Student: The target is bacterial 3-dehydroquinate dehydratase: MKILIINGPNINLLGIREKHIYGKINYEEMCKYLKEKAEKLKLNIDIVQSNIEGELVDHIQEAYGKYDGIIINPAAYTHYSIAILDALKAVDIPSVEVHISNVNSREEFRKRSVTAPGCIGQICGFGIYGYVMAMMGLINDLKQE

The starting minibinder is: SPDYLVIIIRDRERGKLIYKVRNLKTGEEEEYEVPEVDGDEDALRAQIRRVFREAFDARNAARRASQ

Predicted starting complex, target first:
Amino acid sequence: MKILIINGPNINLLGIREKHIYGKINYEEMCKYLKEKAEKLKLNIDIVQSNIEGELVDHIQEAYGKYDGIIINPAAYTHYSIAILDALKAVDIPSVEVHISNVNSREEFRKRSVTAPGCIGQICGFGIYGYVMAMMGLINDLKQE
Amino acid sequence: SPDYLVIIIRDRERGKLIYKVRNLKTGEEEEYEVPEVDGDEDALRAQIRRVFREAFDARNAARRASQ
């Protein structure tokens, strides 16, 4: 089983405020953690990141015929990107949306996911473990007949 | 296109784990909420795995009933 993980704007800056800002290996450590967990689950994964909406769309489109599942953290695009939603629906690859933090704060514009209806699951507030939960969700879905 | 969406949320502000199963065609949604367990990280992760399984089992049951 091959899964594409797509990370949206600023995800590459996660957890970096302590010693160095931005560009510290914290994102690299997350990618390493996800690859280790995927290996234990006997999954083949690729991980991409972009700040540009059109590149995220291109990554989704390029997954067609190449990947069995998508894990996507659209970041801020979650709340307004019809382009990402439409791409997810068009490729029709089982997809899970992940947010490291809880996007269901009381602010109304942050509660709504425009992109989630293109997905089979949405996982919020579990830190980077949310990506591992998404892997398990895709494994279980693909085992359904 | 998917027909059902499972939503799983850790709400630390309220100390709750929440899961929802949404029918994407009708917009109907069932929501379940449990208090987050007090304890160490292992107890929390065990609870998370149980909630995760329950949420996807509920989705799969709803999909079968709607066919």
């Amino acid at each position: 089983m091959k899964i594409l993980i797509i990370n949206g704007p600023n995800i590459n800056l996660l957890g970096i405020r302590e010693k160095h800002i931005y560009g510290k290996i914290n994102y690299e450590e997350m990618c390493k953690y996800l690859k280790e967990k995927a290996e234990k689950l006997k999954l083949n994964i690729d991980i991409v990141q972009s700040n540009i909406e059109g590149e995220l769309v291109d990554h989704i489109q390029e997954a067609y015929g190449k990947y069995d599942g998508i894990i996507i953290n659209p970041a801020a695009y979650t709340h307004y990107s019809i382009a990402i939603l439409d791409a997810l629906k068009a490729v029709d690859i089982p997809s899970v949306e992940v947010h490291i933090s809880n996007v269901n704060s009381r602010e109304e514009f942050r509660k709504r996911s425009v992109t989630a209806p293109g997905c089979i699951g949405q996982i919020c507030g579990f830190g980077i473990y949310g990506y591992v939960m998404a892997m398990m969700g895709l494994i279980n879905d693909l085992k359904q007949e | 296109s998917p027909d059902y969406l499972v939503i799983i949320i850790r709400d630390r502000e309220r100390g709750k784990l929440i899961y929802k199963v949404r029918n994407l065609k009708t917009g109907e949604e069932e929501e379940y909420e449990v208090p987050e367990v007090d304890g160490d990280e292992d107890a929390l992760r065990a609870q998370i795995r149980r909630v995760f399984r329950e949420a996807f089992d509920a989705r799969n049951a709803a999909r079968r009933a709607s066919q």

Every structure and every effect on binding discussed here is a computational prediction, not a measurement.

What does L5→Y do in the binder?

Tutor: It is predicted to bind far worse. L5, on the binder's first strand, nestles against the target's A116, C119, I120 and G121. Tyrosine keeps most of these neighbours but trades C119 for Q122, which suggests that its larger ring sits poorly in the space leucine fills. The starting design remains the reference, the one each variant is built on and compared with.

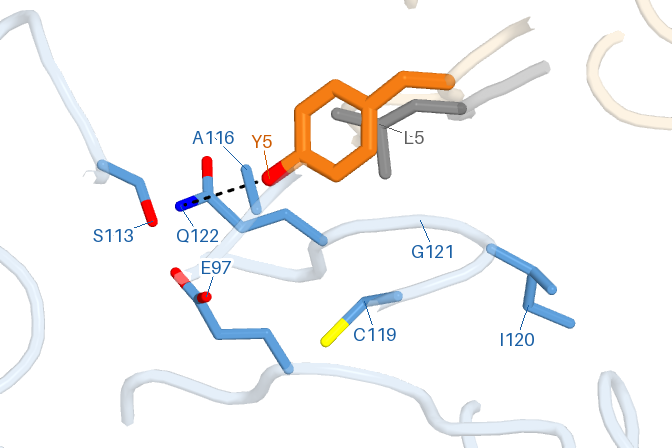
Binder replacement L5→Y is shown with the old side chain gray, the new one orange, and target residues including A116, C119, I120, G121 and Q122 blue. Only one of the repeated predictions is pictured each time, with dashes for its possible hydrogen bonds; only those that persist from model to model count as bonds in the text.

Student: What about R64→H, in the binder's helix?

Tutor: It ranks about the same and is not kept. R64 only grazes the target's Q144, and histidine makes no lasting contact, so there seems to be little to lose here.

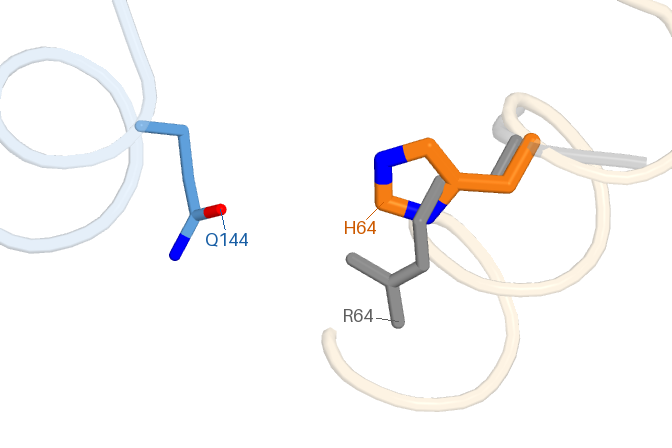
Binder replacement R64→H is shown beside target Q144.

Student: And R59→I, in the same helix?

Tutor: That is expected to reduce affinity, so arginine stays. R59 forms a salt bridge with the target's D141, whereas isoleucine finds no steady partner. Elsewhere, binder F56 leaves target G137, while binder I8, E41 and L44 pick up target M133, K37 and Y129, respectively. With so much shifting, the drop cannot be pinned on the salt bridge alone.

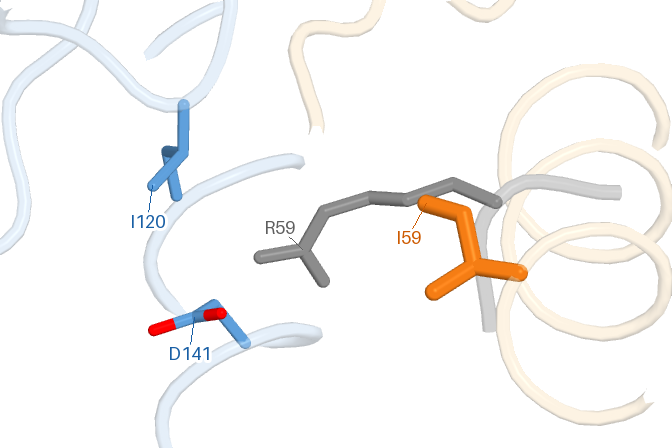
Binder replacement R59→I is shown with target I120 and D141.

Student: How does R63→N fare?

Tutor: It ranks lower and is dropped. This helix arginine just brushes the target's D141, and asparagine has no stable contact. Binder P2 also loses target G118, and binder K20 comes near target R110, bringing positive charges together. Those indirect changes may contribute, since the local contact explains little.

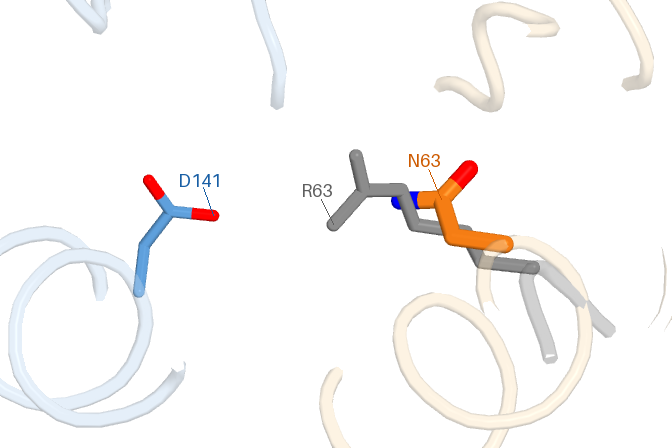
Binder replacement R63→N appears next to target D141.

Student: What happens with L24→F, in a binder loop?

Tutor: The variant is predicted to bind far worse, and the reference stands. Both side chains rest against the target's P117. Around them, binder F56 loses target G137, although binder P2, I8 and I48 gain contacts. A rigid aromatic ring may be too bulky to sit here without shifting the binder, but the contact with P117 does not itself reveal the problem.

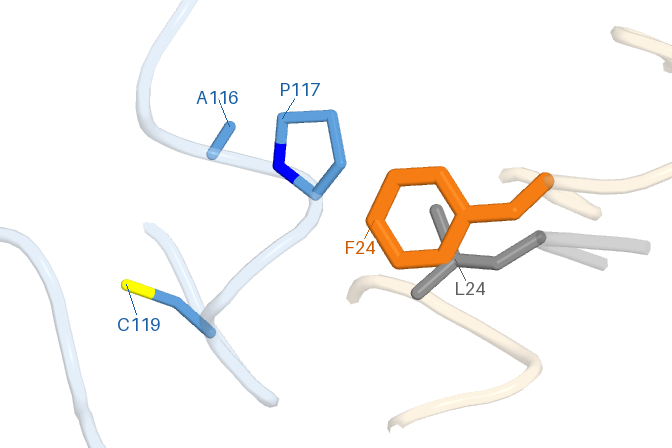
Binder replacement L24→F is shown with target A116, P117 and C119.

Student: What does L5→E do on the first strand?

Tutor: It ranks far lower, so leucine stays. Glutamate touches the target's G121 and makes a hydrogen bond to Q122, but gives up A116, C119 and I120. Taking a charged group out of water is costly, and the new bond probably cannot repay both that cost and the lost nonpolar packing.

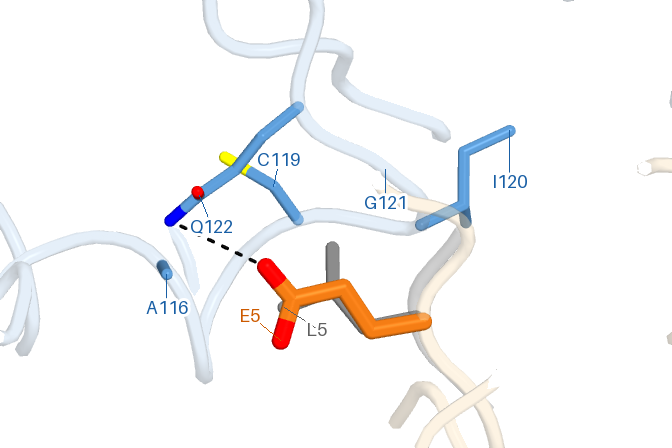
Binder replacement L5→E is shown among target A116, C119, I120, G121 and Q122.

Student: And R49→D, in the binder's helix?

Tutor: This variant is predicted to bind better and becomes the reference. Arginine makes only glancing contact with the target's Y129, while aspartate forms a hydrogen bond with it. A carboxylate is a good acceptor for a tyrosine hydroxyl, and a short side chain gives up less freedom when held in place, which plausibly explains the gain. Binder P2 also picks up target I120.

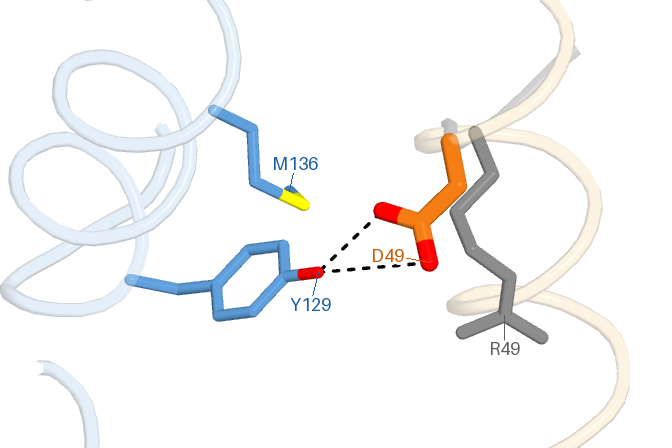
Binder replacement R49→D is shown with target Y129 and M136.

Student: With D49 in place, what does S1→F do?

Tutor: Predicted binding is about unchanged, so serine stays. The binder's first residue bonds to the target's D92 through its backbone, which either side chain allows. Phenylalanine adds contact with target K89, and binder R59 and N60 gain contacts too, yet the extra touching brings no clear benefit.

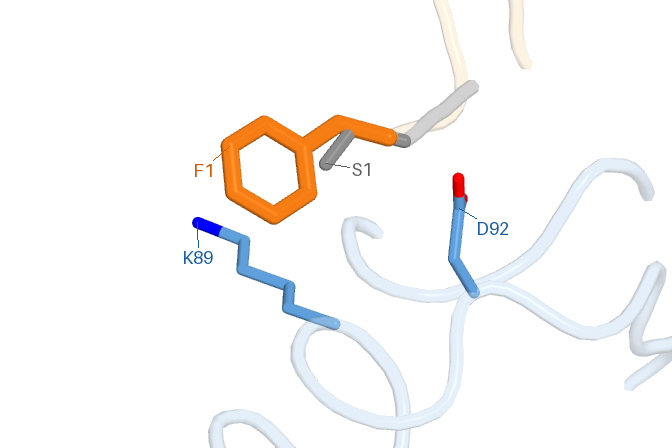
Binder replacement S1→F appears with target K89 and D92.

Student: How about R10→Q, on the binder's first strand?

Tutor: It ranks level with the reference and is not adopted. Glutamine keeps the backbone pairing with the target's C124 and the contact with F126, while losing G125 and a backbone hydrogen bond to N102. The retained interactions seem to be enough, and they do not require a positive charge.

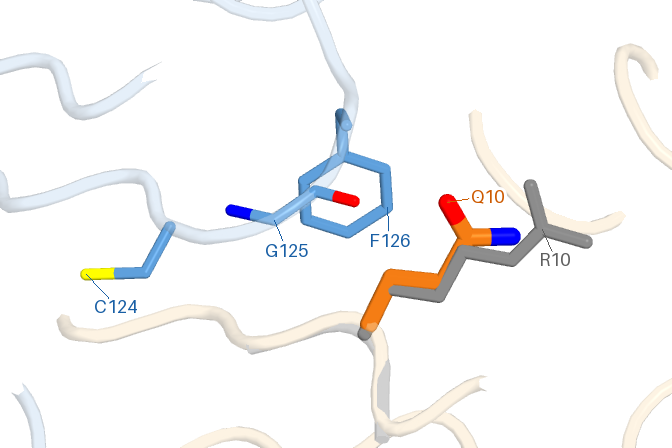
Binder replacement R10→Q is shown with target C124, G125 and F126.

Student: What comes of R59→E?

Tutor: Affinity is expected to stay about the same, and the reference is unchanged. The salt bridge to the target's D141 disappears, glutamate finds no lasting partner, and binder L5 loses target C119. Since even a charge reversal is tolerated, the bridge looks dispensable, at least with D49 present. The earlier isoleucine result probably has some other cause.

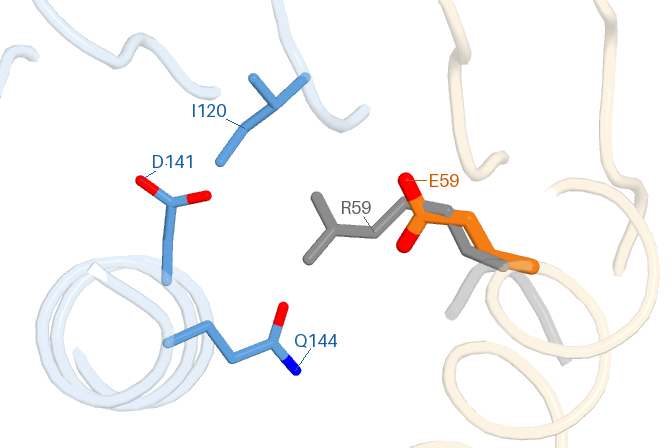
Binder replacement R59→E is shown with target I120, D141 and Q144.

Student: And L24→Y?

Tutor: It is expected to reduce affinity sharply, so leucine stays. Tyrosine still lies against the target's P117 and adds a hydrogen bond to the backbone of A116, but binder L5 loses its own contact with A116. Both aromatic replacements at position 24 fare badly, suggesting that a ring crowds this corner whether or not it can make a hydrogen bond.

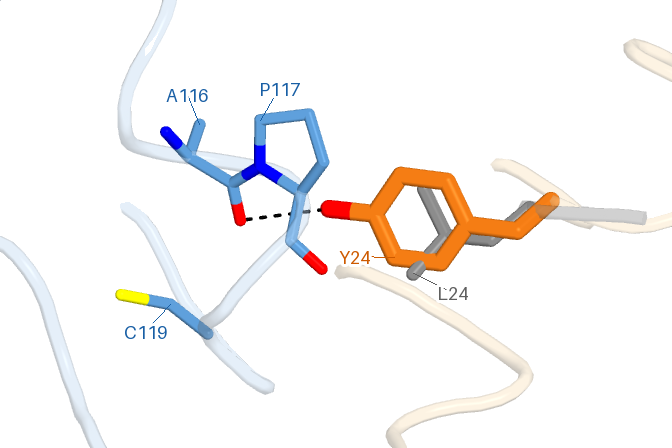
Binder replacement L24→Y appears with target A116, P117 and C119.

Student: What about Y4→L, on the binder's first strand?

Tutor: The ranking hardly moves, and the replacement is left out. Y4 only skims the target's C119 and I120, and leucine skims just I120. Binder P2 and L5 lose some contacts while R59 and N60 gain others. Unlike its neighbour L5, this side chain appears to contribute little directly.

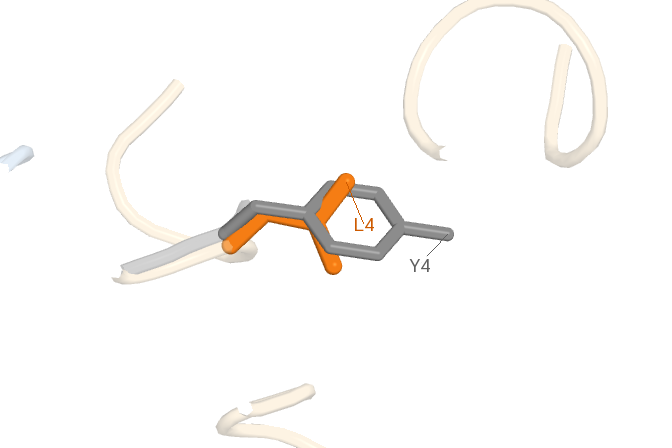
Binder replacement Y4→L is shown with no target residue close enough to be drawn.

Student: How does R59→W fare?

Tutor: It is predicted to bind about as well as the reference, which stays. Tryptophan exchanges the salt bridge for packing against the target's I120 and D141. Binder R63 now pairs with D141 and binder R64 bonds to target Q144, while L5 loses target C119. The nearby arginines may be compensating for the missing one.

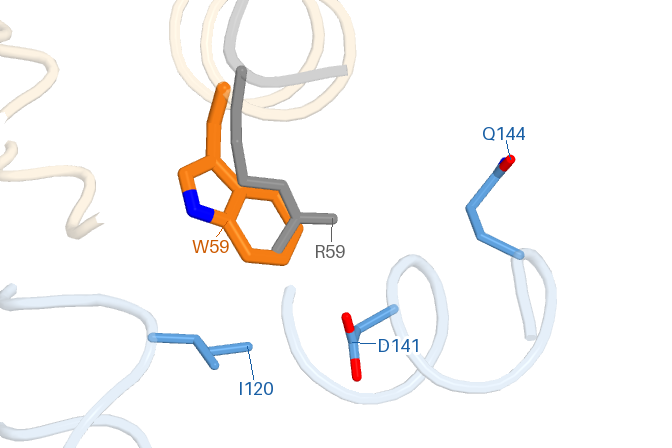
Binder replacement R59→W is shown with target I120, D141 and Q144.

Student: What does L5→A do?

Tutor: It ranks lower and is not kept. Alanine reaches only the target's I120, leaving A116, C119 and G121 without this partner, and new contacts from the binder's helix do not make up for it. The penalty is milder than those for tyrosine and glutamate against the earlier reference, so underfilling this spot may cost less than adding bulk or charge.

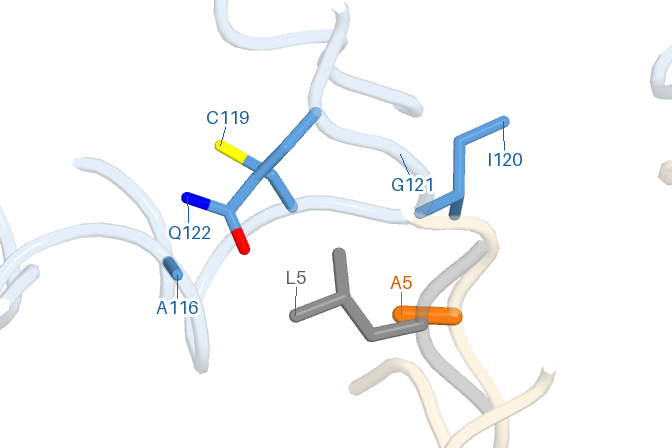
Binder replacement L5→A is shown among target A116, C119, I120, G121 and Q122.

Student: And L17→N, on the binder's second strand?

Tutor: No real change in affinity is expected, so leucine stays. Both residues touch the target's F126. Elsewhere the changes are mixed: for example, binder I48 gains target Y129, but binder R45 approaches the like-charged target K37. Binder I8, R10 and I48 also surround F126, which may be why a polar residue is tolerated here.

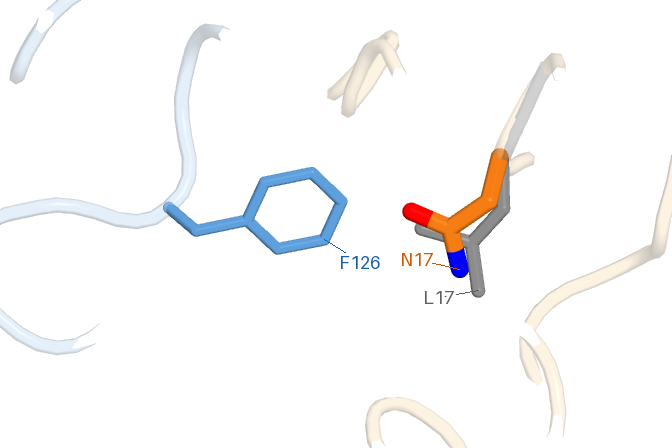
Binder replacement L17→N appears beside target F126.

Student: What happens with R12→T, in a binder loop?

Tutor: It ranks about the same and is not carried forward. Arginine has only a marginal contact with the target's G125, and threonine has none that persists, as fits a position at the rim of the interface.

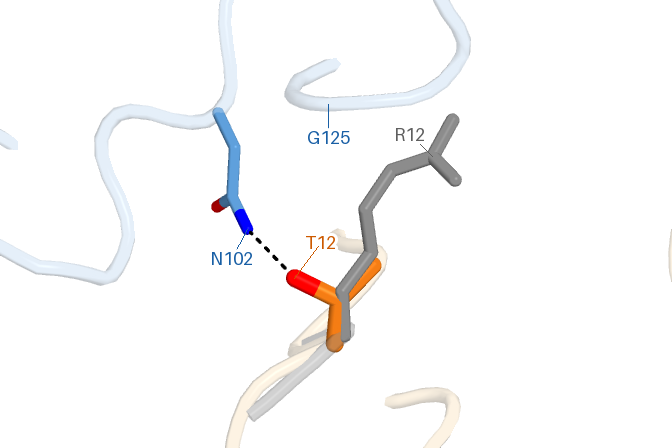
Binder replacement R12→T is shown with target N102 and G125.

Student: What about N60→Y, in the binder's helix?

Tutor: It is expected to enhance affinity, and it joins D49 in the new reference. Asparagine scarcely reaches the target's Q144, whereas tyrosine settles against it. Next door, binder R59 gains packing with target I120 and a hydrogen bond to its backbone, while binder P2 loses I120. The broad ring probably offers Q144 a better surface and may help seat this end of the helix.

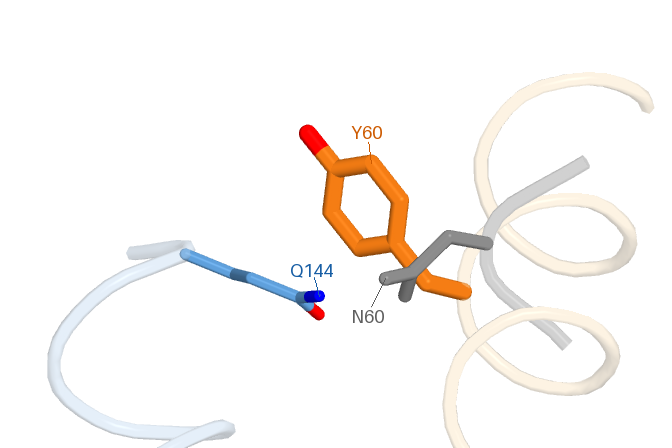
Binder replacement N60→Y is shown beside target Q144.

Student: How does R10→F fare?

Tutor: It is predicted to bind far worse, so arginine stays. Phenylalanine keeps the same backbone pairing with the target's C124 and the same contacts with G125 and F126, though binder R59 loses its hydrogen bond to the backbone of target I120. The contacts do not explain so large a drop. Given that glutamine is tolerated, this position may prefer a flexible, polar side chain.

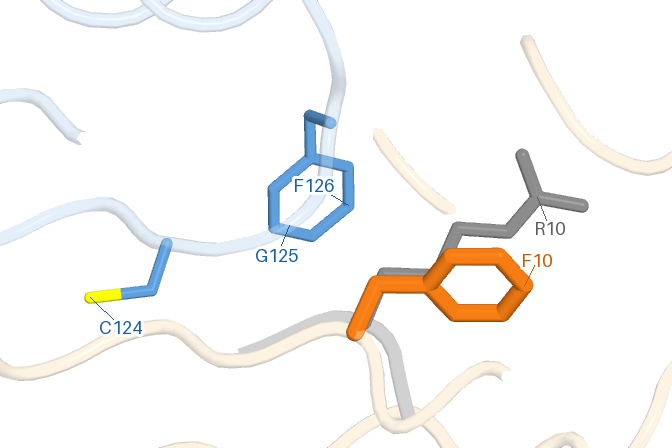
Binder replacement R10→F appears with target C124, G125 and F126.

Student: Which design ranks highest overall?

Tutor: The one carrying R49→D + N60→Y. It is predicted to bind far better than the starting design, and its interface is modelled with confidence.

Its sequence is: SPDYLVIIIRDRERGKLIYKVRNLKTGEEEEYEVPEVDGDEDALRAQIDRVFREAFDARYAARRASQ

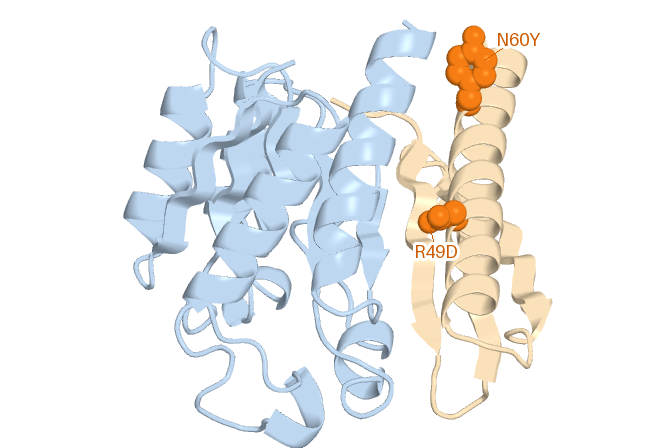
The whole final complex is shown with the target pale blue, the binder pale orange, and the changed binder side chains D49 and Y60 as orange spheres.

Student: So what does this target want from a binder?

Tutor: The predictions favor a strand laid alongside the target's own, with binder V6, I8 and R10 making backbone hydrogen bonds to target I120, Q122 and C124. Nonpolar side chains flank that pairing: binder I8, L17 and I48 gather around target F126, while I48, F52 and F56 cover the target helix at M133, M136 and G137. Of those nonpolar residues only L17 is varied, so the roles of the others rest on the modelled structure alone.

The clearest side-chain preferences are for leucine at binder positions 5 and 24, facing the target's stretch from A116 to G121. On the binder's helix, the predictions favor a short hydrogen-bond acceptor, aspartate, at 49 for target Y129, and tyrosine at 60 against target Q144. Binder position 10 does well with arginine or glutamine. Positions 1, 4, 12, 17 and 64 each tolerate the replacement tried, and 59 accepts glutamate or tryptophan.

In the binder, the predictions argue against aromatic rings at 5, 10 and 24, glutamate or alanine at 5, isoleucine at 59 and asparagine at 63. A new hydrogen bond is not enough on its own: it accompanies a predicted gain at 49, where there is little contact to lose, but does not rescue a replacement of the leucine at 5 or 24.